The target is an HTH marR-type domain-containing protein from Gammaproteobacteria.

Target sequence: MSSTPMPDSISKQFGYILKRAQQSLRTKMDLALKSNDLTMPQYAVLSAVEFSPGCSNADLAKAAFVSPQTMQAIITTMEKRGLLVRSADPKHGRRLITQITDLGEKTKALADETVLKIEANMIASLSKEQVDQATQTLLTCIENLTEN

Starting binder sequence: SKAVRKHFIRVFKKVLKRKGMNLFSLAKVTDNQLSKIFKDAEKEAKKEGMSDEDFGKQAYVLYVAIDVLFPGRNQ

Co-folded model of the target and the binder:
């Protein structure tokens, strides 16, 4: 009801439907994380720092293909919210390392549940057989697009 | 849940270390390489008694984070 469907000729194109489904999922995740007071980049940074405690801004920025200044801005905002803390590296006193706080861990755990709930809601009206068949169809599509 | 998350991270780190990698190495892997890493992690998690459901949930949320954090990994 909330959207006007495309003409049947375009809706029959599998690539169009695939793009619409992926976009709908990502949009729902972004909105749900926003209700947890997180952007998707902040969620990703939380995940990275939880996985690799003591990582540096430089490592995060390089891996994320953003400037150190952009990554510093993200981390500074998250530190002000008490999700992360920066301190001097005990082994290298000239460099800063980033650790997740207790609040950061709790926030990450709630965000994980939100992400998982969006996935579950997407398939809630489908049987296991329907999901399995759709998954196999998509895997075949991926294989067809690979050089072997 | 906290224990499952820590167990998953430990297993995934073990698999990365065997390949000479860390989390940030994933910025430069293709989707096929990433799939192999997750497959190896699944095998290791199963050996350590993690359920398929627990592994799948933890792997999915990590994948979501990787996809956002490392947008240039497909090459």
């Amino acid at each position: 009801m909330s959207s006007t469907p495309m003409p049947d000729s375009i809706s029959k194109q599998f690539g169009y439907i695939l793009k619409r489904a992926q976009q709908s999922l990502r949009t729902k995740m972004d909105l749900a994380l926003k209700s947890n007071d997180l952007t998707m980049p902040q969620y990703a940074v939380l995940s990275a720092v939880e996985f690799s405690p003591g990582c540096s801004n430089a490592d995060l920025a390089k891996a994320a293909f953003v400037s150190p200044q952009t990554m510093q801005a993200i981390i500074t905002t998250m530190e002000k919210r008490g999700l992360l803390v920066r301190s001097a590296d005990p082994k290298h006193g000239r460099r800063l390392i980033t650790q997740i706080t207790d609040l950061g861990e709790k926030t990450k755990a709630l965000a994980d549940e939100t992400v998982l709930k969006i996935e579950a809601n997407m398939i809630a009206s489908l049987s296991k057989e329907q999901v399995d068949q759709a998954t196999q169809t998509l895997l075949t599509c991926i294989e067809n697009l690979t050089e072997n | 849940s906290k224990a499952v998350r820590k167990h998953f991270i430990r297993v995934f780190k073990k698999v990365l270390k065997r390949k000479g990698m860390n989390l940030f190495s994933l910025a430069k892997v293709t989707d096929n390489q990433l799939s192999k890493i997750f497959k190896d992690a699944e095998k290791e998690a199963k050996k350590e008694g993690m359920s398929d459901e627990d592994f799948g949930k933890q792997a999915y949320v990590l994948y979501v984070a990787i996809d956002v954090l490392f947008p240039g990994r497909n090459q």

All structures and outcomes described here come from computation, and none has been measured by experiment.

## Step 1: Positions 9, 61 and 68

Three binder residues change: isoleucine 9 to arginine in helix 1, and valine 61 to isoleucine and valine 68 to alanine in helix 4. Ile9 lies against the target's Glu50 and Phe51, Val61 against its Asp112 and Leu116, and Val68 against its Met40 and Ala44.

The mutant's predicted association with the target is favored over that of the starting binder, and it becomes the parent sequence. Arg9 adds a salt bridge to target Glu50, Ile61 keeps the same partners, and Ala68 retains only Met40. Binder Arg5 also gains a salt bridge to target Asp112. Better charge pairing may help, although no mutation is tested alone.

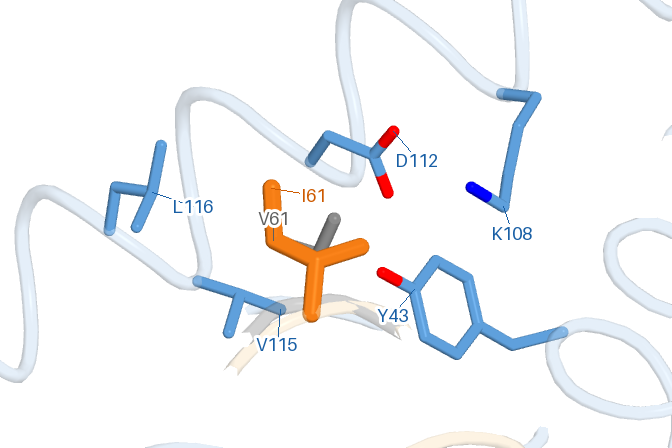
Valine 61 to isoleucine near target Asp112 and Leu116, with the old side chain gray, the new one orange and target residues blue. Dashes in these pictures mark polar contacts in a single prediction; the discussion ignores those that don't recur across predictions.

## Step 2: Positions 23 and 68

The mutations are leucine 23 to isoleucine, in helix 2, and alanine 68 to tyrosine. Leu23 contacts the target's Ala48 and Phe51, and Ala68 its Met40.

The pair is predicted to be strongly affinity-reducing and is discarded. Ile23 loses target Ala48, while Tyr68 extends to target Arg26 and Pro41. More contact need not mean a better fit: the ring may be too bulky here, or the branched isoleucine may pack poorly.

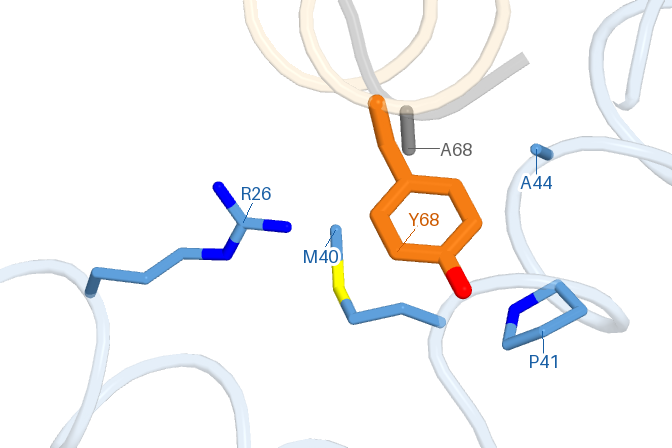
Alanine 68 to tyrosine, with target Arg26, Met40, Pro41 and Ala44.

## Step 3: Positions 23 and 61

This step changes leucine 23 to phenylalanine and isoleucine 61 to leucine. The original residues rest on the target's Ala48 and Phe51, and on its Asp112 and Leu116, respectively.

The variant is expected to bind about as strongly as the parent sequence, which is retained. Both new residues keep those partners, and Leu61 adds target Val115. These hydrophobic exchanges appear to be tolerated.

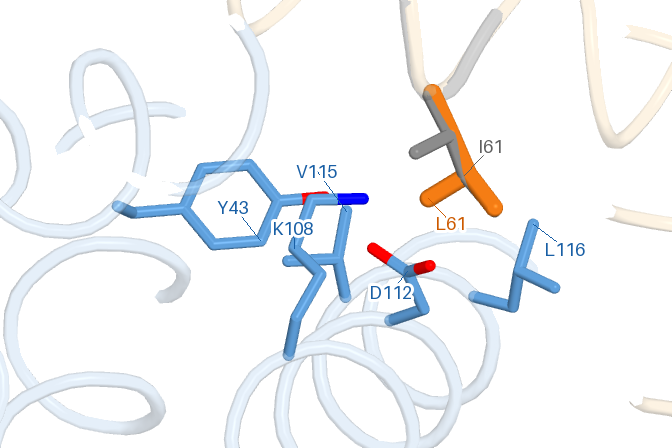
Isoleucine 61 to leucine, with target Asp112, Val115 and Leu116.

## Step 4: Positions 9, 61 and 68

The mutations are arginine 9 to isoleucine, isoleucine 61 to phenylalanine and alanine 68 to phenylalanine. Arg9 pairs with target Glu50 and touches Phe51, Ile61 meets target Asp112 and Leu116, and Ala68 meets target Met40.

By the model's reckoning, this is a much weaker binder, and it is set aside. Target Glu50 loses its bridge to position 9, and Asp112 its bridge to binder Arg5. Phe61 additionally reaches target Val115, and Phe68 target Arg26. Lost charge pairs, crowding by the rings, or both could be responsible.

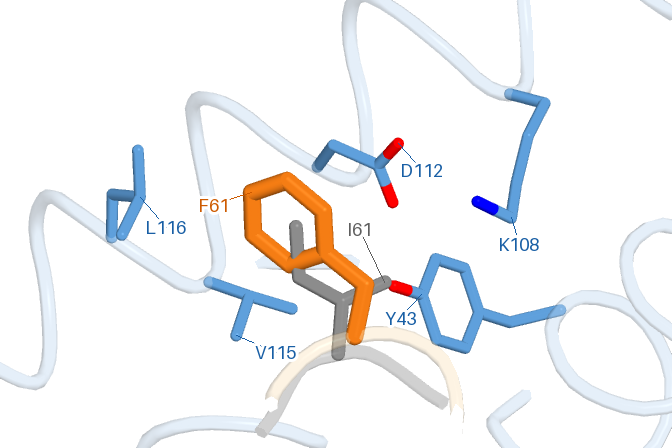
Isoleucine 61 to phenylalanine, with target Asp112, Val115 and Leu116.

## Step 5: Positions 9 and 24

Here the changes are arginine 9 to threonine and phenylalanine 24 to proline. Arg9 engages the target's Glu50 and Phe51, while Phe24, in helix 2, covers its Ser52, Cys55, Leu60 and Ala63.

The computed result is a large regression from the parent sequence, which stays. Thr9 keeps only target Phe51, and Pro24 merely grazes target Asp59 and Ala63. The uncovered surface is a likely cost, and proline, lacking a backbone amide hydrogen, may also disturb the helix.

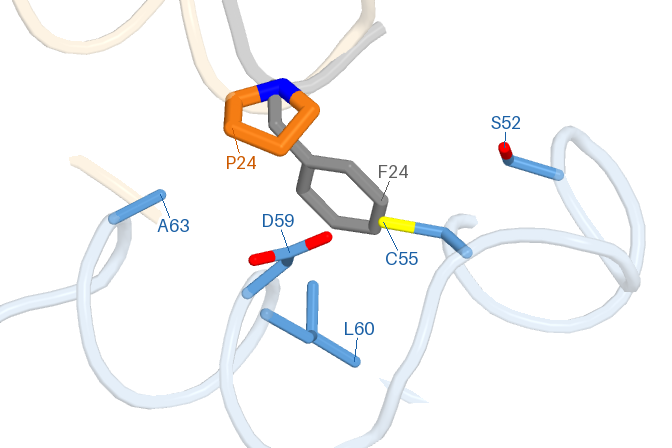
Phenylalanine 24 to proline, with target Ser52, Cys55, Asp59, Leu60 and Ala63.

## Step 6: Positions 5, 69 and 70

The mutations are arginine 5 to glutamine, leucine 69 to alanine and phenylalanine 70 to leucine. Arg5, in helix 1, bridges the target's Glu50 and Asp112 and touches its Ala109, close to the like-charged Lys108. Leu69, in helix 4, contacts target Ala44, and Phe70, in the following loop, target Ala63.

Predicted association is strongly disfavored relative to the parent sequence, so none is kept. Gln5 and Ala69 only brush the target, and Leu70 shifts to target Phe65. Electrostatic and hydrophobic losses probably both contribute.

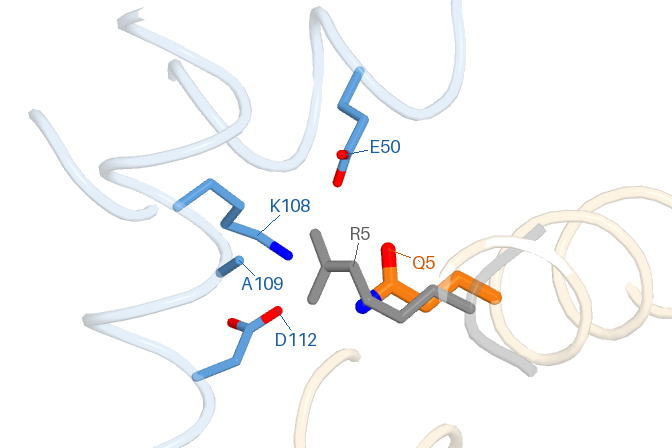
Arginine 5 to glutamine, with target Glu50, Lys108, Ala109 and Asp112.

## Step 7: Positions 5 and 16

Helix 1 receives two mutations, arginine 5 to methionine and leucine 16 to aspartate. Arg5 pairs with the target's Glu50 and Asp112, and Leu16 leans on its Phe51.

The combination is modelled as sharply affinity-reducing and is dropped. Met5 touches only target Ala109, and Asp16 makes no lasting contact. The likely reason is that methionine cannot form salt bridges, while aspartate is a poor partner for an aromatic ring.

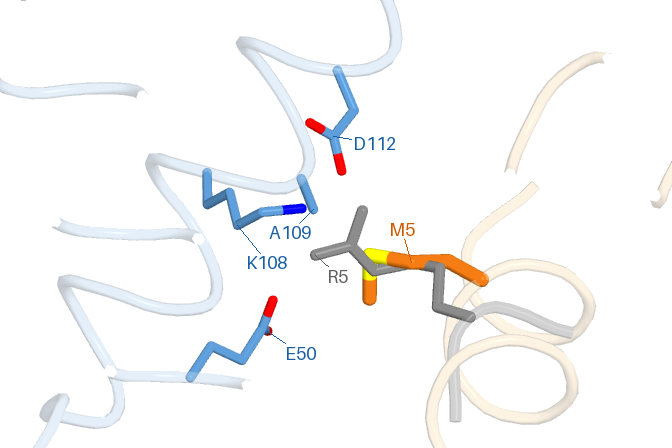
Arginine 5 to methionine, with target Glu50, Ala109 and Asp112.

## Step 8: Positions 5, 12 and 57

The changes are arginine 5 to asparagine, phenylalanine 12 to methionine and lysine 57 to tyrosine. Arg5 bridges target Glu50 and Asp112, Phe12 in helix 1 meets target Phe51, and Lys57 in helix 4 meets target Leu116.

This variant is predicted to bind less strongly and does not replace the parent sequence. Met12 and Tyr57 keep their partners, but the short, neutral Asn5 hardly reaches the target. The missing salt bridges are the most visible explanation.

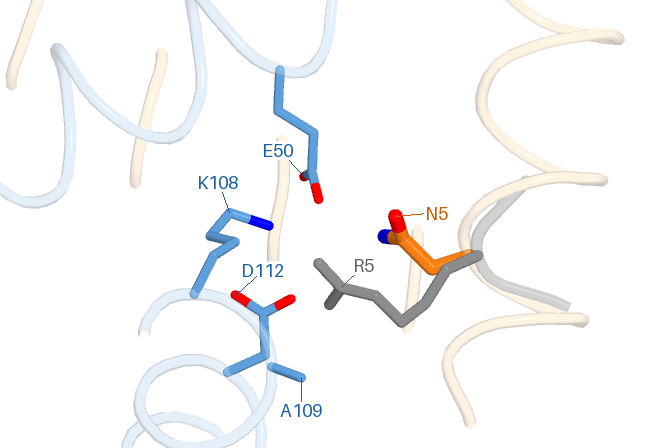
Arginine 5 to asparagine, with target Glu50, Lys108 and Asp112.

## Step 9: Positions 9 and 69

This step combines arginine 9 to valine with leucine 69 to alanine. Arg9 contacts the target's Glu50 and Phe51, and Leu69 its Ala44.

The model rates the mutant a far weaker binder, and the parent sequence stands. Val9 loses target Glu50, Ala69 makes only glancing contacts, and binder Arg5 loses its bridge to target Asp112. Both replacements seem too short to span the interface.

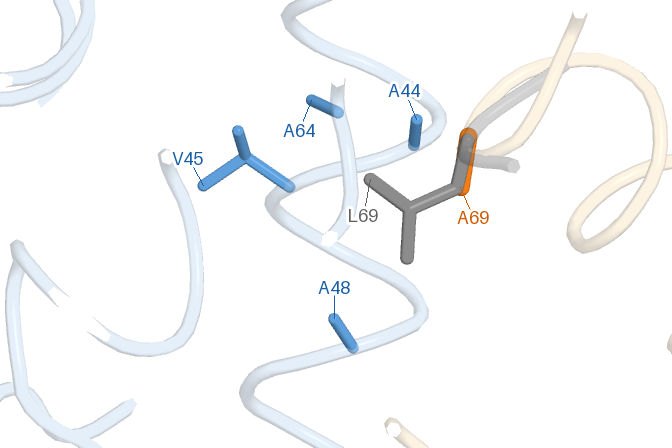
Leucine 69 to alanine, with target Ala44, Val45, Ala48 and Ala64.

## Step 10: Positions 6 and 23

The mutations are lysine 6 to arginine and leucine 23 to phenylalanine. Lys6, in helix 1, has no stable contact with the target, whereas Leu23 touches its Ala48 and Phe51.

The prediction is essentially no change from the parent sequence, and neither mutation is adopted. Arg6 also stays out of contact, and Phe23 keeps leucine's partners. Together with step 3, this suggests that phenylalanine at position 23 is roughly neutral.

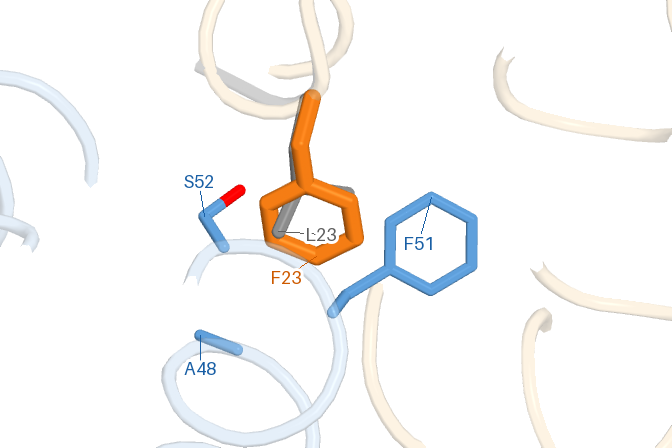
Leucine 23 to phenylalanine, with target Ala48, Phe51 and Ser52.

## Step 11: Positions 5, 23 and 68

The changes are arginine 5 to glutamate, leucine 23 to phenylalanine and alanine 68 to isoleucine. Arg5 pairs with target Glu50 and Asp112, Leu23 contacts target Ala48 and Phe51, and Ala68 contacts target Met40.

Computed association is heavily disfavored, and the variant is rejected. Glu5 places a negative charge beside the target's two carboxylates, plausibly turning attraction into repulsion. Phe23 keeps the same partners, while Ile68 adds target Ala44 and may crowd its site.

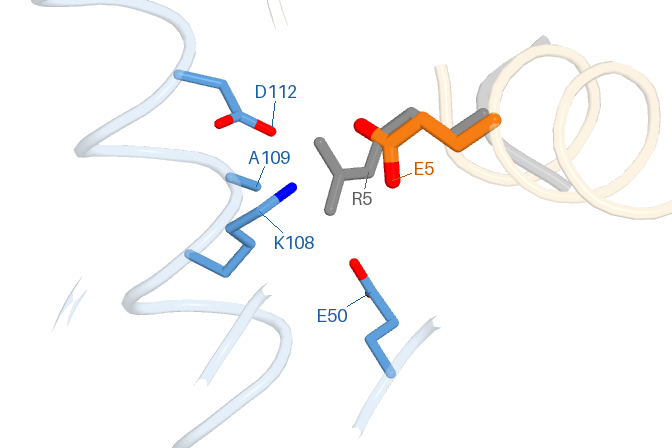
Arginine 5 to glutamate, with target Glu50, Lys108 and Asp112.

## Step 12: Positions 23 and 62

This step pairs leucine 23 to phenylalanine with leucine 62 to phenylalanine, in helix 4. Both leucines touch the target's Phe51, and Leu23 also its Ala48.

The pair is predicted to be affinity-enhancing, and both mutations enter the parent sequence. The new rings keep the same partners, so contacts alone do not explain the gain. Since Phe23 appears neutral in steps 3 and 10, Phe62 or the two together may fit more snugly around target Phe51.

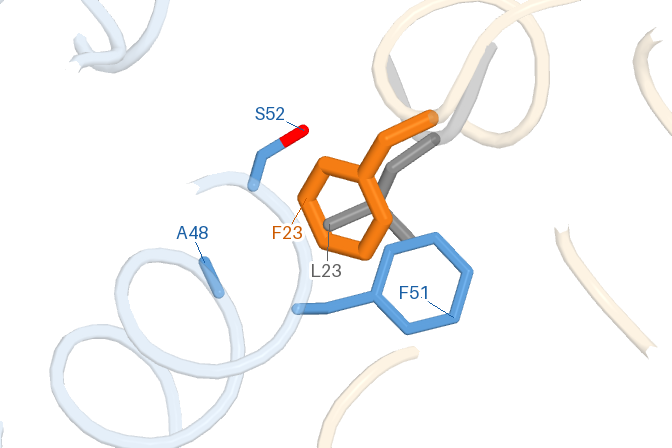
Leucine 23 to phenylalanine, with target Ala48, Phe51 and Ser52.

## Step 13: Positions 5 and 61

The mutations are arginine 5 to tryptophan and isoleucine 61 to alanine. Arg5 bridges the target's Glu50 and Asp112, and Ile61 lies on its Asp112 and Leu116.

The variant is expected to bind less strongly, so the parent sequence is unchanged. Trp5 hydrogen-bonds to target Glu50 and touches Phe51, but both Arg5 bridges disappear, as does that of binder Arg9. Ala61 gains a backbone hydrogen bond with target Tyr43 yet loses Leu116. The new interactions apparently fail to repay the losses.

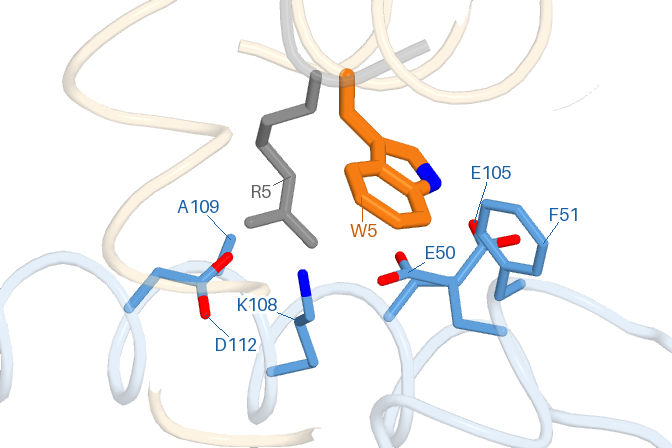
Arginine 5 to tryptophan, with target Glu50, Phe51 and Asp112.

## Step 14: Positions 61 and 69

Helix 4 takes isoleucine 61 to methionine and leucine 69 to methionine. Ile61 contacts the target's Asp112 and Leu116, and Leu69 now contacts its Ala44 and Ala64.

By the model's estimate this is a weaker binder, and it is not carried forward. The methionines preserve these contacts, and Met69 adds target Leu60. The contacts offer no clear explanation, though immobilizing two flexible side chains may cost entropy.

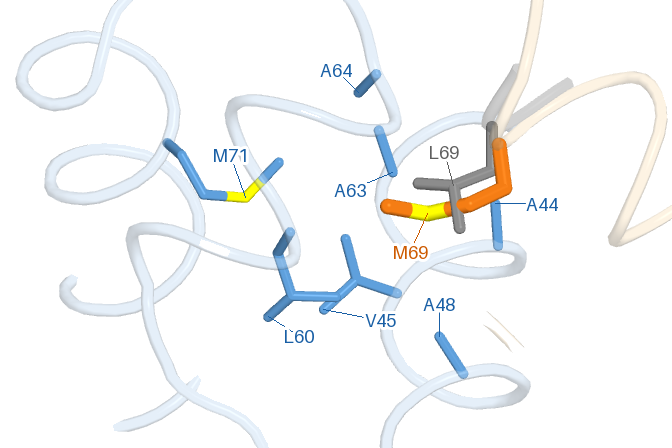
Leucine 69 to methionine, with target Ala44, Leu60 and Ala64.

## Step 15: Positions 24 and 57

The changes are phenylalanine 24 to lysine and lysine 57 to phenylalanine. Phe24 now spans the target's Cys55, Asp59, Leu60 and Ala63, and Lys57 touches its Leu116.

The predicted outcome is a steep regression, and the parent sequence remains. Phe57 still meets target Leu116. Lys24 forms a salt bridge with target Asp59 but abandons the rest of the patch. As in step 5, this surface seems to need a broad hydrophobic side chain.

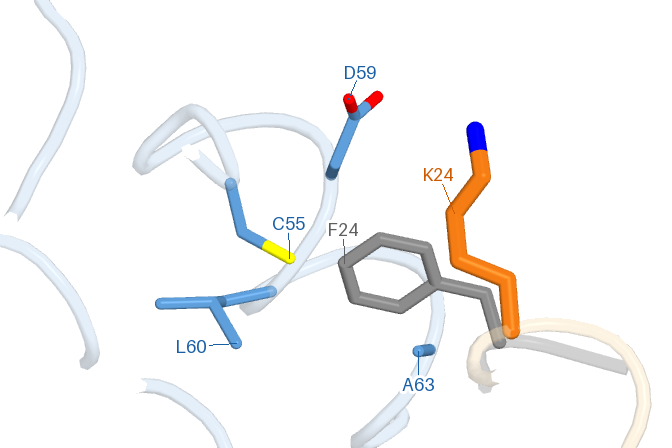
Phenylalanine 24 to lysine, with target Cys55, Asp59, Leu60 and Ala63.

## Step 16: Positions 9 and 65

The mutations are arginine 9 to phenylalanine and alanine 65 to tryptophan. Arg9 engages the target's Glu50 and Phe51, while Ala65, in helix 4, only skims its Tyr43, Ala44 and Ser47.

Predicted association is favored over the parent sequence, and this variant takes its place. Trp65 presses against target Tyr43, Ala44, Ser47, Ala48 and Phe51, apparently filling space that alanine leaves empty. Phe9 gives up the salt bridge but still contacts both partners, suggesting that the charge at this position is dispensable, at least alongside Trp65.

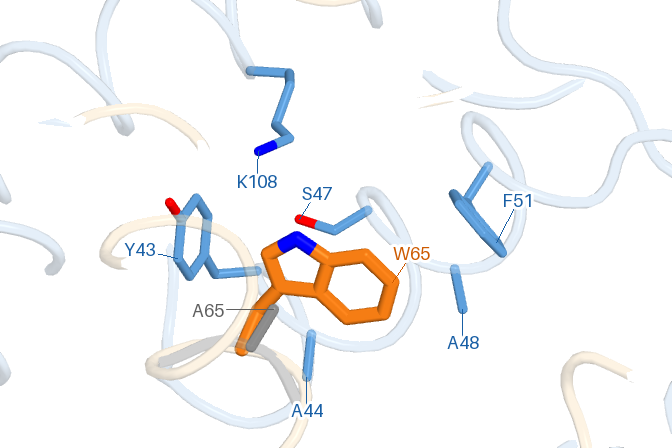
Alanine 65 to tryptophan, with target Tyr43, Ala44, Ser47, Ala48 and Phe51.

## Step 17: Positions 57 and 60

This step changes lysine 57 to arginine and tyrosine 60 to asparagine, both in helix 4. Lys57 touches target Leu116. Tyr60 lies against target Met29 and Glu119 and hydrogen-bonds to the latter.

The pair is computed to be affinity-reducing and is left behind. Arg57 adds a salt bridge to target Glu113, and Asn60 keeps the hydrogen bond but none of the packing. The tyrosine ring therefore seems to contribute more than a scaffold for its hydroxyl group.

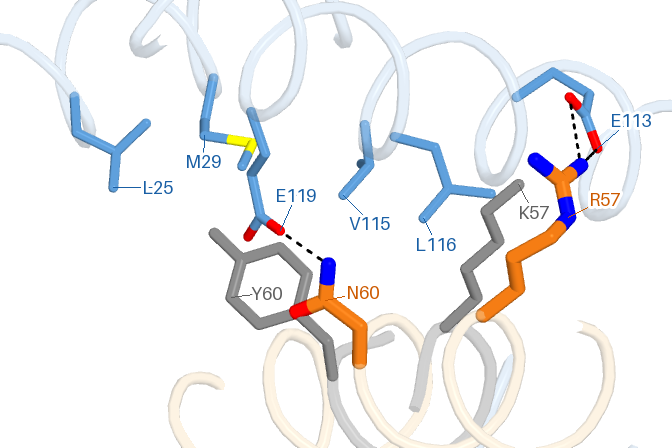
Tyrosine 60 to asparagine and lysine 57 to arginine, with target Met29, Glu113, Leu116 and Glu119.

## Step 18: Positions 61 and 65

The mutations are isoleucine 61 to leucine and tryptophan 65 to alanine. Ile61 meets the target's Asp112 and Leu116, and Trp65 its Tyr43, Ala44, Ser47, Ala48 and Phe51.

The variant is predicted to bind far less strongly and is discarded. Leu61 adds target Val115, whereas Ala65 retains only target Ala44. Because Leu61 is tolerated in step 3, removal of the tryptophan is the likelier cause.

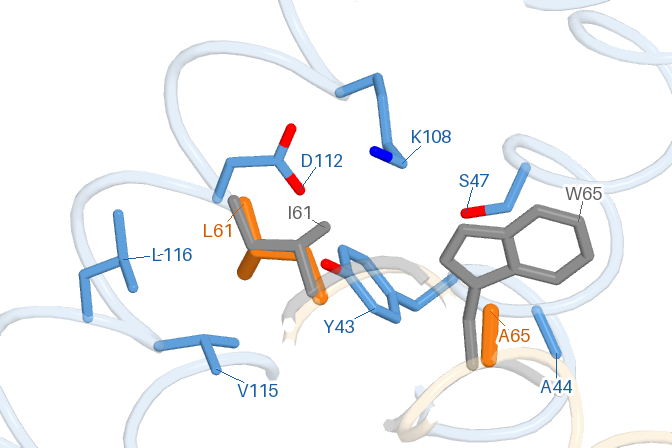
Tryptophan 65 to alanine and isoleucine 61 to leucine, with target Tyr43, Ala44, Ser47, Asp112, Val115 and Leu116.

## Step 19: Positions 5 and 27

The changes are arginine 5 to leucine and alanine 27 to leucine. Arg5 now lies along target Glu50 and forms a salt bridge with it, and Ala27, in helix 2, touches target Ala63.

The model ranks this a much weaker binder, and the parent sequence is kept. Leu5 scarcely reaches target Glu50, and the bulkier Leu27 finds no additional partner. The lost charge pair is a probable cause, perhaps compounded by crowding at position 27.

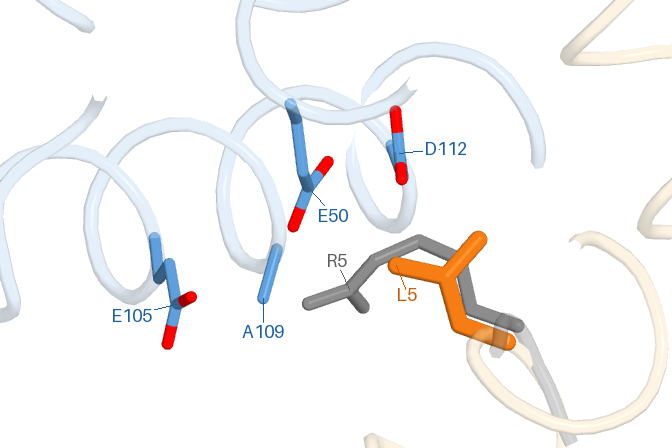
Arginine 5 to leucine, with target Glu50, Glu105, Ala109 and Asp112.

## The resulting design

The best design is that of step 16, which ranks far above the starting binder and has a confidently predicted interface. It differs from the start at Phe9, Phe23, Ile61, Phe62, Trp65 and Ala68.

Final binder sequence: SKAVRKHFFRVFKKVLKRKGMNFFSLAKVTDNQLSKIFKDAEKEAKKEGMSDEDFGKQAYIFYVWIDALFPGRNQ

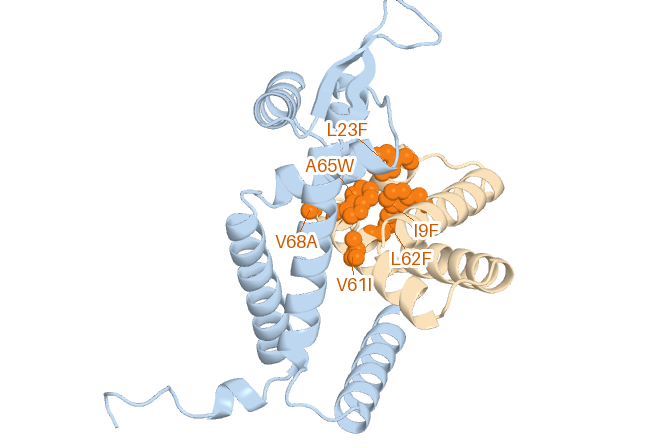
The final complex, with the target pale blue, the binder pale orange and the side chains that differ from the start as orange spheres.

The predictions favor an aromatic cluster around the target's Phe51, supplied by binder positions 9, 12, 23, 62 and 65, with Trp65 also covering the target helix from Tyr43 to Ala48. They favor Phe24 over target Leu60 and Ala63, Tyr60 against target Met29 and Glu119, isoleucine or perhaps leucine at 61 beside target Leu116, and Leu69 on target Ala44. At the acidic edge they favor positive charge: binder Arg5 pairs with target Glu50, Lys2 with Glu105, and Lys6 with both. Every variant replacing Arg5 fares worse, although each carries other mutations too.

With the same caution about combined mutations, the predictions argue against neutral or acidic residues at binder position 5, short side chains at 9, 65 and 69, proline or lysine at 24, and bulk at 68 and possibly 27. They also discourage trading broad hydrophobic contact for a single salt bridge.